# Reading a Thioesterase Surface, One Side Chain at a Time

## The target and its site

Our target today is a bacterial thioesterase domain-containing protein. Enzymes of this broad class cut thioester bonds. The sequence shown may be one domain of a longer protein.

Target sequence: MNEYIHKVKYYECDRMGITHHSNYIRIMEEARVDMLDRLGYGFEKMEAEGVVSPVMEVKCQYRKPTTFQDEIRVEIHLKAVSVFKFTYGYIGRKGDDIVFTGESTHCLTENGRPLKLRERYPKLFVTD

Against it we set a minibinder of 64 residues.

Starting binder: GMEELAERIGAELFAQYRALSVDVAFNPEENVYEIMVVYKDRYGRTRYAFYSVDADTGKLRDDN

Predicted complex (target, then binder):
């Protein structure tokens, strides 16, 4: 249900024609933004309220290469949560093949003060 | 008790980081008091630091 589709662009590939590893971080961000938009927690709306979500850490495991025109389907799910930090998990697929997996860890602030995710954005926690 | 210890550690971190804010909150699932520090680095960039205080032992853990 919550899948983001990324079509690999020419400029995302290195000289060997393979998607440069750094672009998977951007692809994860696109999937995250897409999910938030679908939940009604759009990035523009959060920012208008003075809410920012810094990225504290990103991990990525490269399982198989991708190339120009490949379509990567990215699944995103909430993997772990504490009071102030939370982690998304990502699985990217090309057909039946997993091409990357990843995690990103975040916090929230509202006008420079810590914000608790569960209280403000409860729809993120309706899954499992 | 340990809540008071965690709040005192929060105040010490506030001074140490010359922080903009510090929040302390209990996490019942992990049985710790979580501490989040918001501060400016030497370049004026907003940065964040995280700590936990074990609710049974009072042991401080660096979660950064």
């Amino acid at each position: 249900m919550n899948e983001y589709i990324h079509k690999v662009k020419y400029y995302e590939c290195d000289r060997m024609g393979i998607t440069h590893h750094s672009n998977y971080i951007r692809i994860m961000e696109e999937a995250r933004v897409d999910m938030l938009d679908r939940l009604g927690y759009g990035f523009e709306k959060m920012e208008a309220e003075g809410v920012v979500s810094p990225v504290m850490e990103v991990k990525c495991q490269y399982r198989k290469p991708t190339t120009f025109q490949d379509e990567i389907r990215v699944e995103i799910h909430l993997k772990a949560v504490s009071v102030f930090k939370f982690t998304y998990g990502y699985i990217g697929r090309k057909g039946d093949d997993i091409v990357f997996t990843g995690e990103s860890t975040h916090c929230l602030t509202e006008n420079g003060r810590p914000l608790k995710l569960r209280e403000r954005y409860p729809k993120l926690f309706v899954t499992d | 008790g340990m809540e008071e210890l965690a709040e005192r550690i929060g105040a010490e971190l506030f001074a140490q980081y010359r922080a903009l804010s510090v929040d302390v909150a209990f996490n019942p699932e992990e049985n710790v008091y979580e501490i989040m520090v918001v501060y400016k680095d030497r370049y004026g960039r907003t940065r964040y630091a995280f700590y936990s205080v074990d609710a049974d032992t009072g042991k401080l853990r660096d979660d950064n």

The site is made mostly of target loops. One stretch holds Ser82, Val83, Phe84 and Lys85; another runs through Cys107, Leu108 and Thr109 to Gly112, Arg113 and Pro114; Pro54 and Met56 complete it. It mixes greasy surface, positive charge and exposed backbone. The binder meets it mainly with three strands.

Every structure and every verdict on binding here is computed, and no experiment stands behind any of them. Each trial changes the working design, the best version so far, and is compared with it.

## Strands 2 and 3 of the binder

Trial 1 is Tyr48Phe. In the working design, binder Tyr48, on strand 3, lies against target Pro54, Met56, Cys107 and Thr109. The substitution removes the hydroxyl and keeps the ring. We try Tyr48Phe, and binding to the target holds steady, per the model; the working design stays as it is. Phe48 still touches Pro54, Cys107 and Thr109, though not Met56. The likely reason is that the aromatic ring does most of the work, since the hydroxyl makes no hydrogen bond to the target in the model.

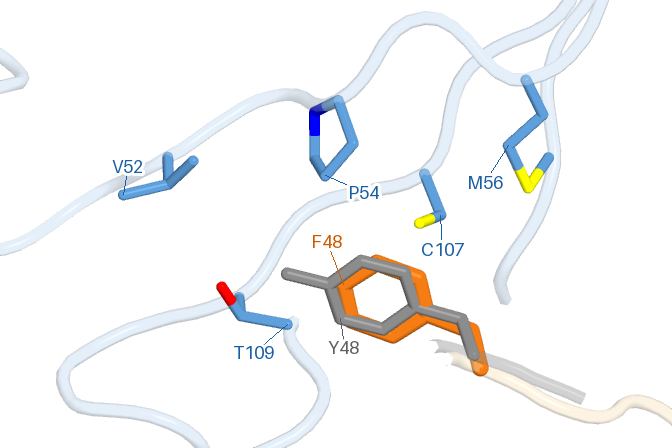
Tyr48Phe with target residues Pro54, Met56, Cys107 and Thr109; in the close-ups the old side chain is gray, the new one orange and the target's residues blue. These views use one predicted model apiece and draw its polar contacts as dashes; only those that persist from model to model count as bonds in the text.

Trial 2 is Met36Arg. Binder Met36, on strand 2, rests on target Phe84, Cys107 and Pro114. Arginine brings length and a positive charge. Versus the working design, Met36Arg is predicted to bind far worse, and it is not kept. Arg36 still meets Phe84 and Pro114 and gains a hydrogen bond to the backbone of Leu108. Elsewhere, the binder loses Ser21's hydrogen bond to the Gly112 backbone, Val38's contact with Pro114 and Tyr48's with Thr109. Presumably a charged group fits poorly on this largely nonpolar patch, and one new hydrogen bond does not pay for it.

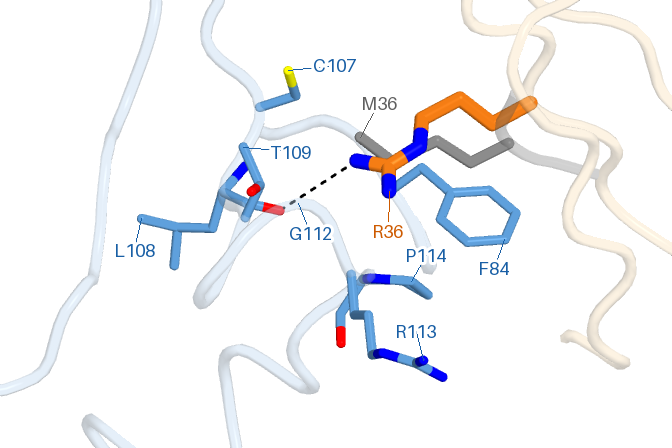
Met36Arg with target residues Phe84, Cys107, Leu108 and Pro114.

Trial 3 is Glu34Arg. Binder Glu34, also on strand 2, hydrogen-bonds to target Ser82 and to the backbone of Val83 and Phe84, and touches all three residues. The substitution turns a negative side chain into a positive one. Swapping in Glu34Arg will leave the binder a far weaker binder of the target, the model predicts, so Glu34 stays. The model finds no reliable placement for this variant, which leaves no new contacts to read. Losing the carboxylate that holds this loop is the probable cause.

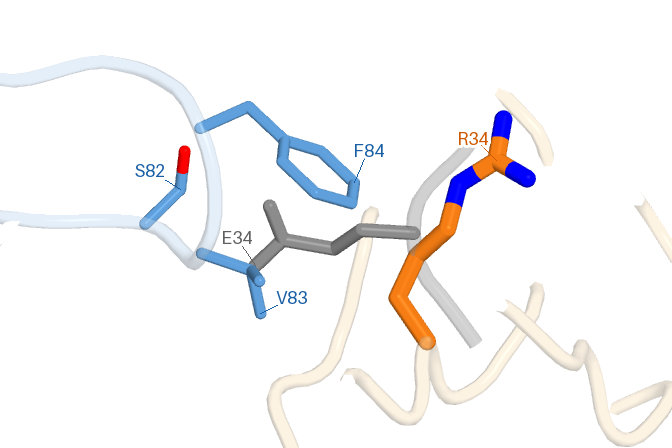
Glu34Arg with target residues Ser82, Val83 and Phe84.

## From the margin of strand 2 back to its centre

Trial 4 is Ile35Val. Binder Ile35, on strand 2, only grazes target Phe84. Valine is slightly smaller and just as greasy. The computed annotation for Ile35Val is affinity-neutral, and the working design is unchanged. Val35 grazes Phe84 just as its predecessor did. A side chain with so little contact probably has little to lose.

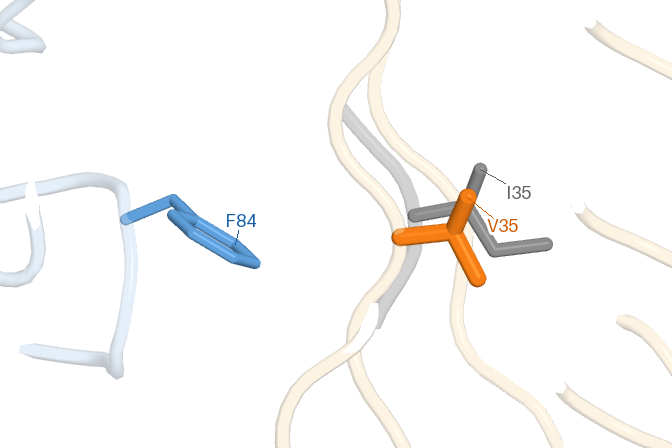
Ile35Val with target residue Phe84.

Trial 5 is Tyr48Lys. We return to binder Tyr48 and its neighbours on the target, Pro54, Met56, Cys107 and Thr109. This time the ring gives way to a flexible, charged chain. In summary, for Tyr48Lys and predicted binding to the target, the direction is sharply downward, and the tyrosine remains. No dependable pose comes out of the model. Set beside Tyr48Phe, this suggests that the position needs its aromatic ring.

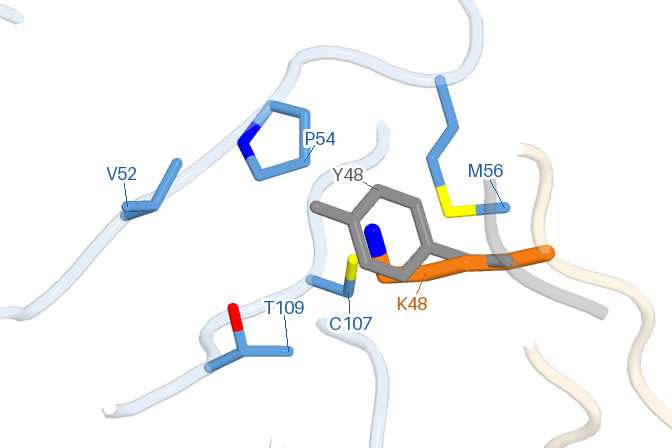
Tyr48Lys with target residues Pro54, Met56, Cys107 and Thr109.

Trial 6 is Met36Gln. Binder Met36 still covers target Phe84, Cys107 and Pro114. Glutamine is of similar length, polar and uncharged. When Met36Gln is introduced into the working design, predicted binding to the target declines steeply, and the substitution is dropped. Gln36 keeps Phe84 and Pro114 but loses Cys107. Polarity alone, without any charge, seems enough to do harm here.

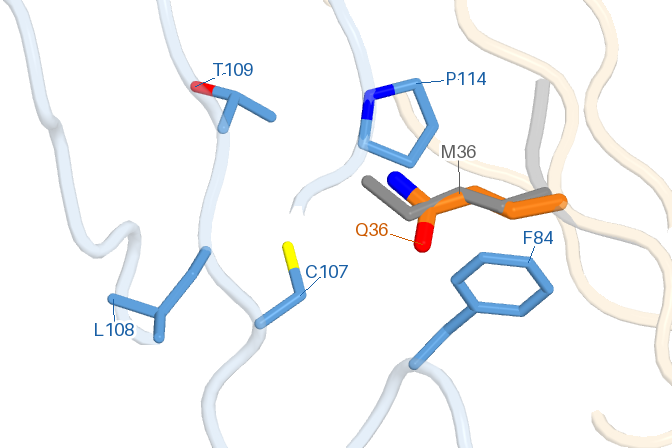
Met36Gln with target residues Phe84, Cys107 and Pro114.

## Where strand 1 meets the Ser82–Phe84 loop

Trial 7 is Ala25Leu. Binder Ala25, on strand 1, touches target Val83 and Phe84. Leucine offers a much larger nonpolar surface. We try Ala25Leu, and binding to the target drops, per the model; alanine stays. Leu25 touches the same two residues, while Glu34 loses its hydrogen bond to the Phe84 backbone and Val38 its contact with Pro114. The extra bulk probably disturbs neighbours that were already well placed.

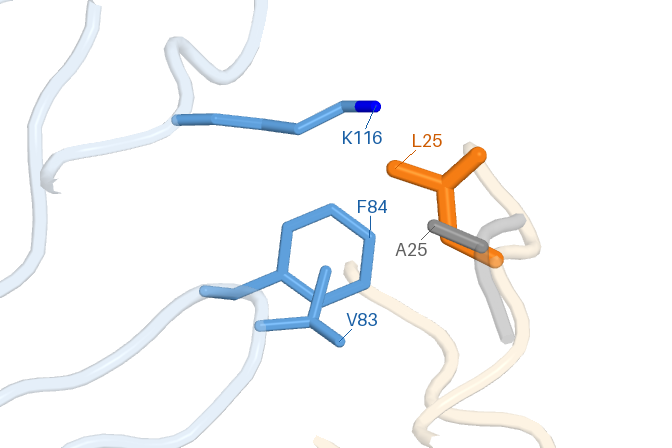
Ala25Leu with target residues Val83 and Phe84.

Trial 8 is Glu34Leu. Binder Glu34 holds target Ser82 and the backbone of Val83 and Phe84 through hydrogen bonds. Leucine is close in size but cannot form them. Versus the working design, Glu34Leu is predicted to bind far worse, and it goes no further. Again the model offers no trustworthy pose. Greasy contact does not appear to stand in for the lost hydrogen bonds.

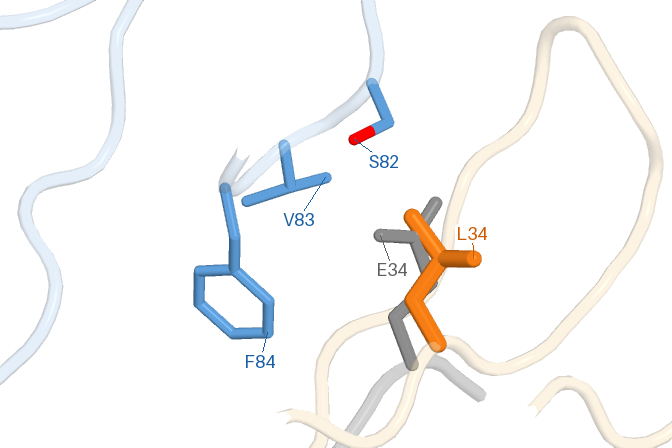
Glu34Leu with target residues Ser82, Val83 and Phe84.

## Around Lys85, and strand 2 again

Trial 9 is Phe50Gln. Binder Phe50, on strand 3, lies across target Met56, Phe84, Lys85 and Cys107. Glutamine trades the ring for a polar side chain. Swapping in Phe50Gln will leave the binder an equally good binder of the target, by the model's estimate, so the working design does not change. Gln50 keeps Met56 and Lys85, adds a hydrogen bond to Lys85, and gives up Phe84 and Cys107. Met36 gains Met56 and loses Cys107, while two hydrogen bonds vanish: Ser21's to the Gly112 backbone, and the one from Asp63's backbone to Lys85. The new bond to Lys85 may offset some of these losses, but the contacts do not fully explain the tie.

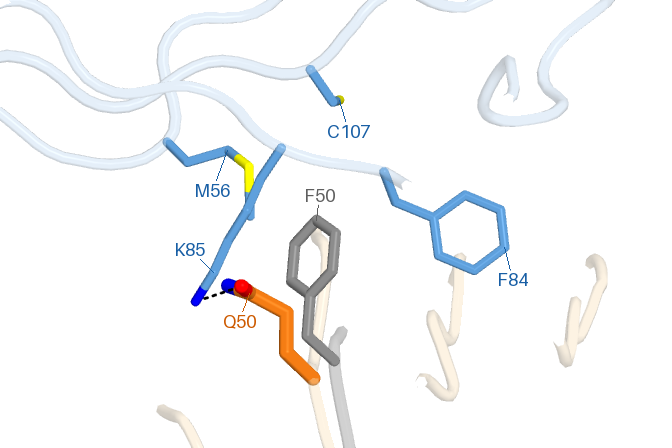
Phe50Gln with target residues Met56, Phe84, Lys85 and Cys107.

Trial 10 is Glu34Val. Binder Glu34 is still bonded to target Ser82 and to the backbone of Val83 and Phe84. Valine is shorter, branched and nonpolar. The computed annotation for Glu34Val is strongly affinity-reducing, and glutamate is retained. The model cannot place the variant with any confidence. Like leucine, valine has nothing with which to replace the hydrogen bonds.

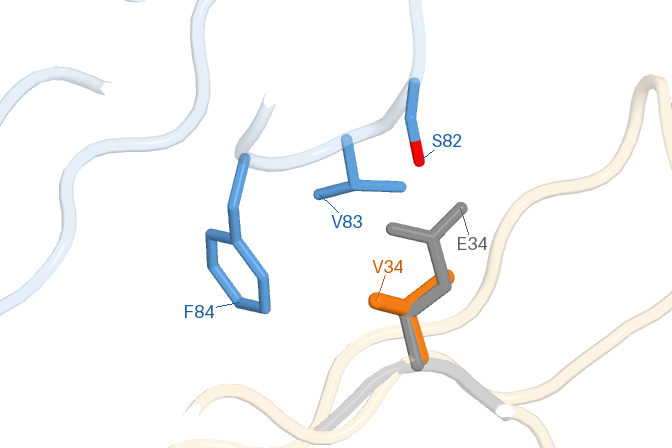
Glu34Val with target residues Ser82, Val83 and Phe84.

Trial 11 is Glu34Thr. The contacts at stake are the same: target Ser82, Val83 and Phe84. Threonine is small, but its hydroxyl can hydrogen-bond. In summary, for Glu34Thr and predicted binding to the target, the direction is steeply downward, and the working design stands. Once more no reliable pose emerges. A short, neutral polar group is evidently a poor stand-in for the longer, charged glutamate.

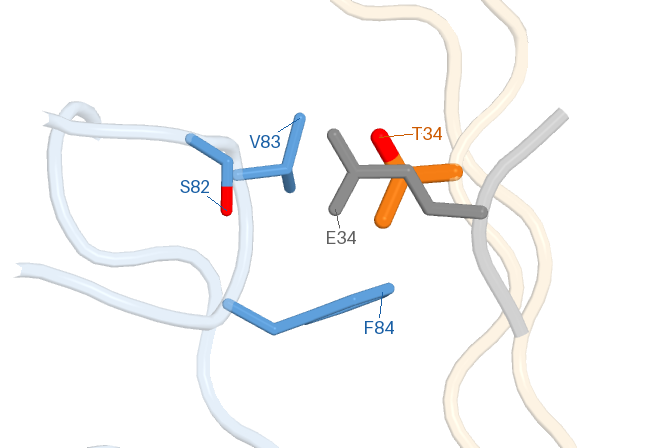
Glu34Thr with target residues Ser82, Val83 and Phe84.

Trial 12 is Met36Glu. Binder Met36 sits on target Phe84, Cys107 and Pro114. Glutamate puts a negative charge there, with Arg113 not far along the target chain. When Met36Glu is introduced into the working design, predicted binding to the target falls heavily, and methionine stays. The variant has no confident placement of its own. Arginine, glutamine and glutamate have now all failed here in the model, which points to a need for a nonpolar side chain whatever the charge.

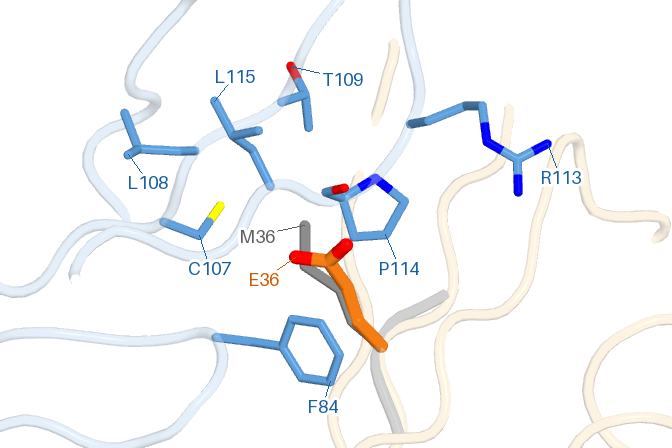
Met36Glu, laid onto the earlier design's pose, with target residues Phe84, Cys107, Arg113 and Pro114.

Trial 13 is Glu34Lys. Binder Glu34 makes its usual hydrogen bonds to target Ser82 and the backbone of Val83 and Phe84. Lysine keeps a long side chain but reverses the charge. We try Glu34Lys, and binding to the target drops, per the model; the substitution is set aside. Lys34 still touches Val83 and Phe84 but makes no hydrogen bond, and Ala25 loses Phe84. The missing hydrogen bonds are again the likeliest reason.

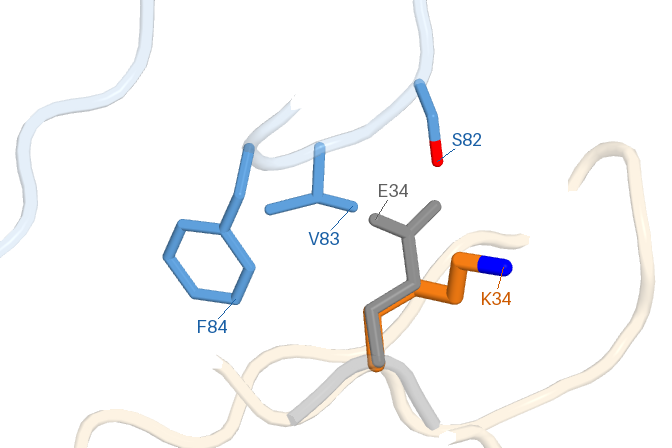
Glu34Lys with target residues Ser82, Val83 and Phe84.

## Facing Arg113 and Pro114

Trial 14 is Val38Ile. Binder Val38, on strand 2, touches target Pro114. Isoleucine adds a single carbon to the side chain. Versus the working design, Val38Ile is predicted to bind better, and it is carried forward. Ile38 touches both Arg113 and Pro114, although Ser21 loses its hydrogen bond to the Gly112 backbone. The added nonpolar surface probably accounts for the gain.

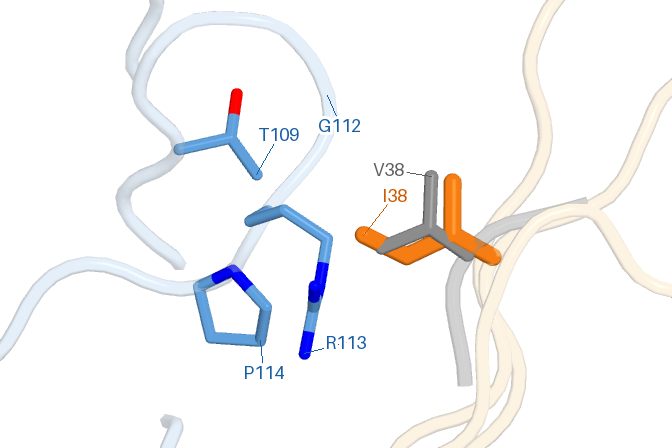
Val38Ile with target residues Arg113 and Pro114.

Trial 15 is Asp23Leu, made with Ile38 in place. Binder Asp23, on strand 1, touches target Phe84 and Pro114 and forms a salt bridge with Arg113. Leucine gives up that charge pair for a nonpolar side chain. Swapping in Asp23Leu will leave the binder a stronger binder of the target, the model predicts, and the working design now carries both Ile38 and Leu23. Leu23 touches Phe84, Pro114 and Lys116; Ala25 also reaches Lys116, and Ile38 reaches Thr109. Nonpolar contact seems to be worth more here than the salt bridge.

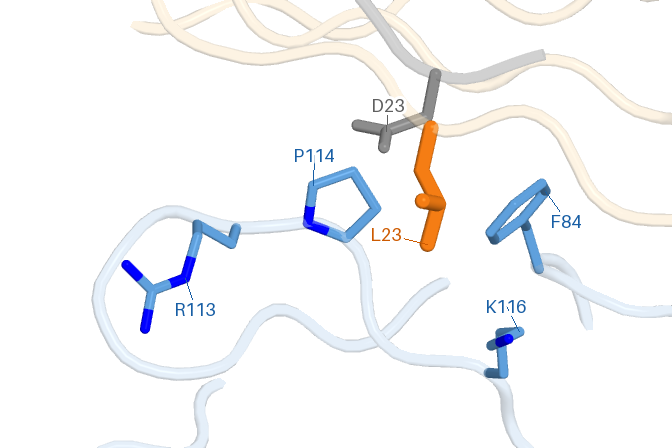
Asp23Leu with target residues Phe84, Arg113, Pro114 and Lys116.

## Strands 1 and 2 around Phe84

Trial 16 is Glu34Asp. Binder Glu34 keeps its hydrogen bonds to target Ser82 and the backbone of Val83 and Phe84. Aspartate has the same charge on a shorter side chain. The computed annotation for Glu34Asp is affinity-reducing, so glutamate stays. Asp34 holds on to the Val83 backbone and touches Val83 and Phe84, but its hydrogen bonds to Ser82 and the Phe84 backbone are gone. Ala25 gains Val83, Leu23 loses Lys116 and Tyr48 loses Met56. The right charge on too short a side chain appears to fall short.

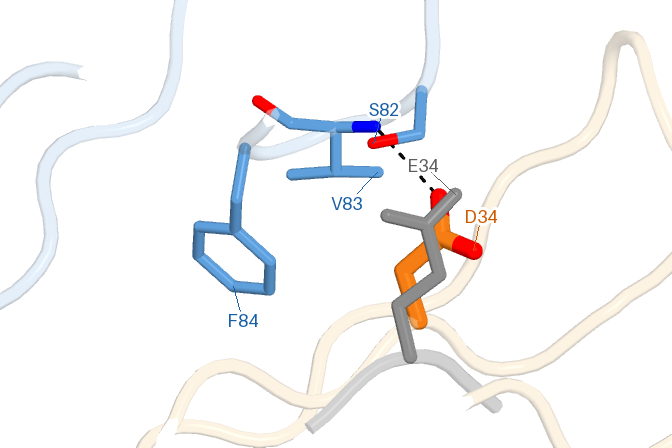
Glu34Asp with target residues Ser82, Val83 and Phe84.

Trial 17 is Ala25Val. Binder Ala25 now touches target Phe84 and Lys116. Valine is a modest step up in size. In summary, for Ala25Val and predicted binding to the target, the direction is sharply downward, and alanine remains. Val25 actually touches more, adding Val83, and Tyr48 gains Thr109. But Leu23 loses Lys116 and Glu34 loses its hydrogen bond to the Phe84 backbone. As with leucine, crowding is the plausible culprit, though the contacts alone do not explain so large a drop.

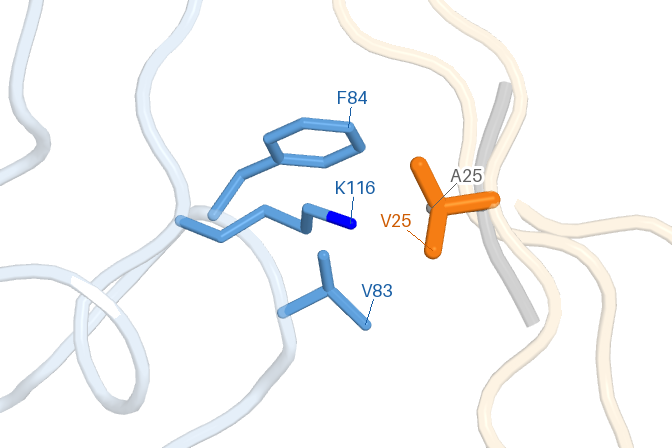
Ala25Val with target residues Val83, Phe84 and Lys116.

Trial 18 is Leu23Gly. Binder Leu23 touches target Phe84, Pro114 and Lys116. Glycine removes the side chain altogether. When Leu23Gly is introduced into the working design, predicted binding to the target declines severely, and leucine is kept. Gly23 only skims Phe84 and Pro114, and the return of Ser21's hydrogen bond to the Gly112 backbone does not make up for it. The lost nonpolar surface is the natural explanation.

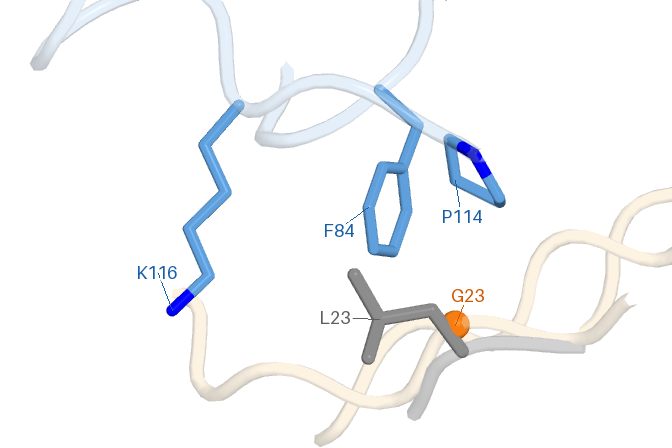
Leu23Gly with target residues Phe84, Pro114 and Lys116.

## The complex as a whole

That ends the series. The best design carries two substitutions, Val38Ile and Asp23Leu, and is predicted to bind far better than the starting binder. Its model also shows a salt bridge between binder Glu29 and target Arg118, which no trial tests.

Final binder: GMEELAERIGAELFAQYRALSVLVAFNPEENVYEIMVIYKDRYGRTRYAFYSVDADTGKLRDDN

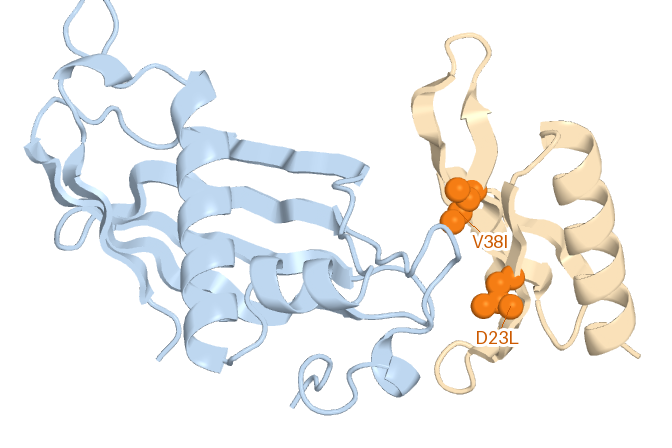
The whole final complex, with the target pale blue, the binder pale orange and the side chains that differ from the start shown as orange spheres.

## What this target wants from a binder

The predictions favor a binder that is greasy in the middle and precise at the Ser82–Phe84 loop. Position 34 wants glutamate: it needs both the negative charge and the length to hydrogen-bond with Ser82 and the backbone beside it. All six replacements are predicted to weaken binding, aspartate and lysine less severely than the others.

Position 36, over Phe84, Cys107 and Pro114, wants a nonpolar side chain such as methionine. Avoid polar or charged groups there, even when they offer a new hydrogen bond. Position 48 wants an aromatic ring, and tyrosine and phenylalanine serve about equally well in the model.

Near Phe84 and Pro114, position 23 favors leucine over both aspartate and glycine, and position 38 favors isoleucine over valine. Position 25, close by, wants to stay small: alanine is preferred to valine and leucine, so added bulk helps only where there is room for it.

Positions 35 and 50 look more forgiving, at least toward the one substitution tried at each. Ser21, Asn27, Glu29 and Asp63 are never changed, so their own worth remains open. The broader lesson is to judge a side chain by how it suits its surroundings, not by how many contacts it makes.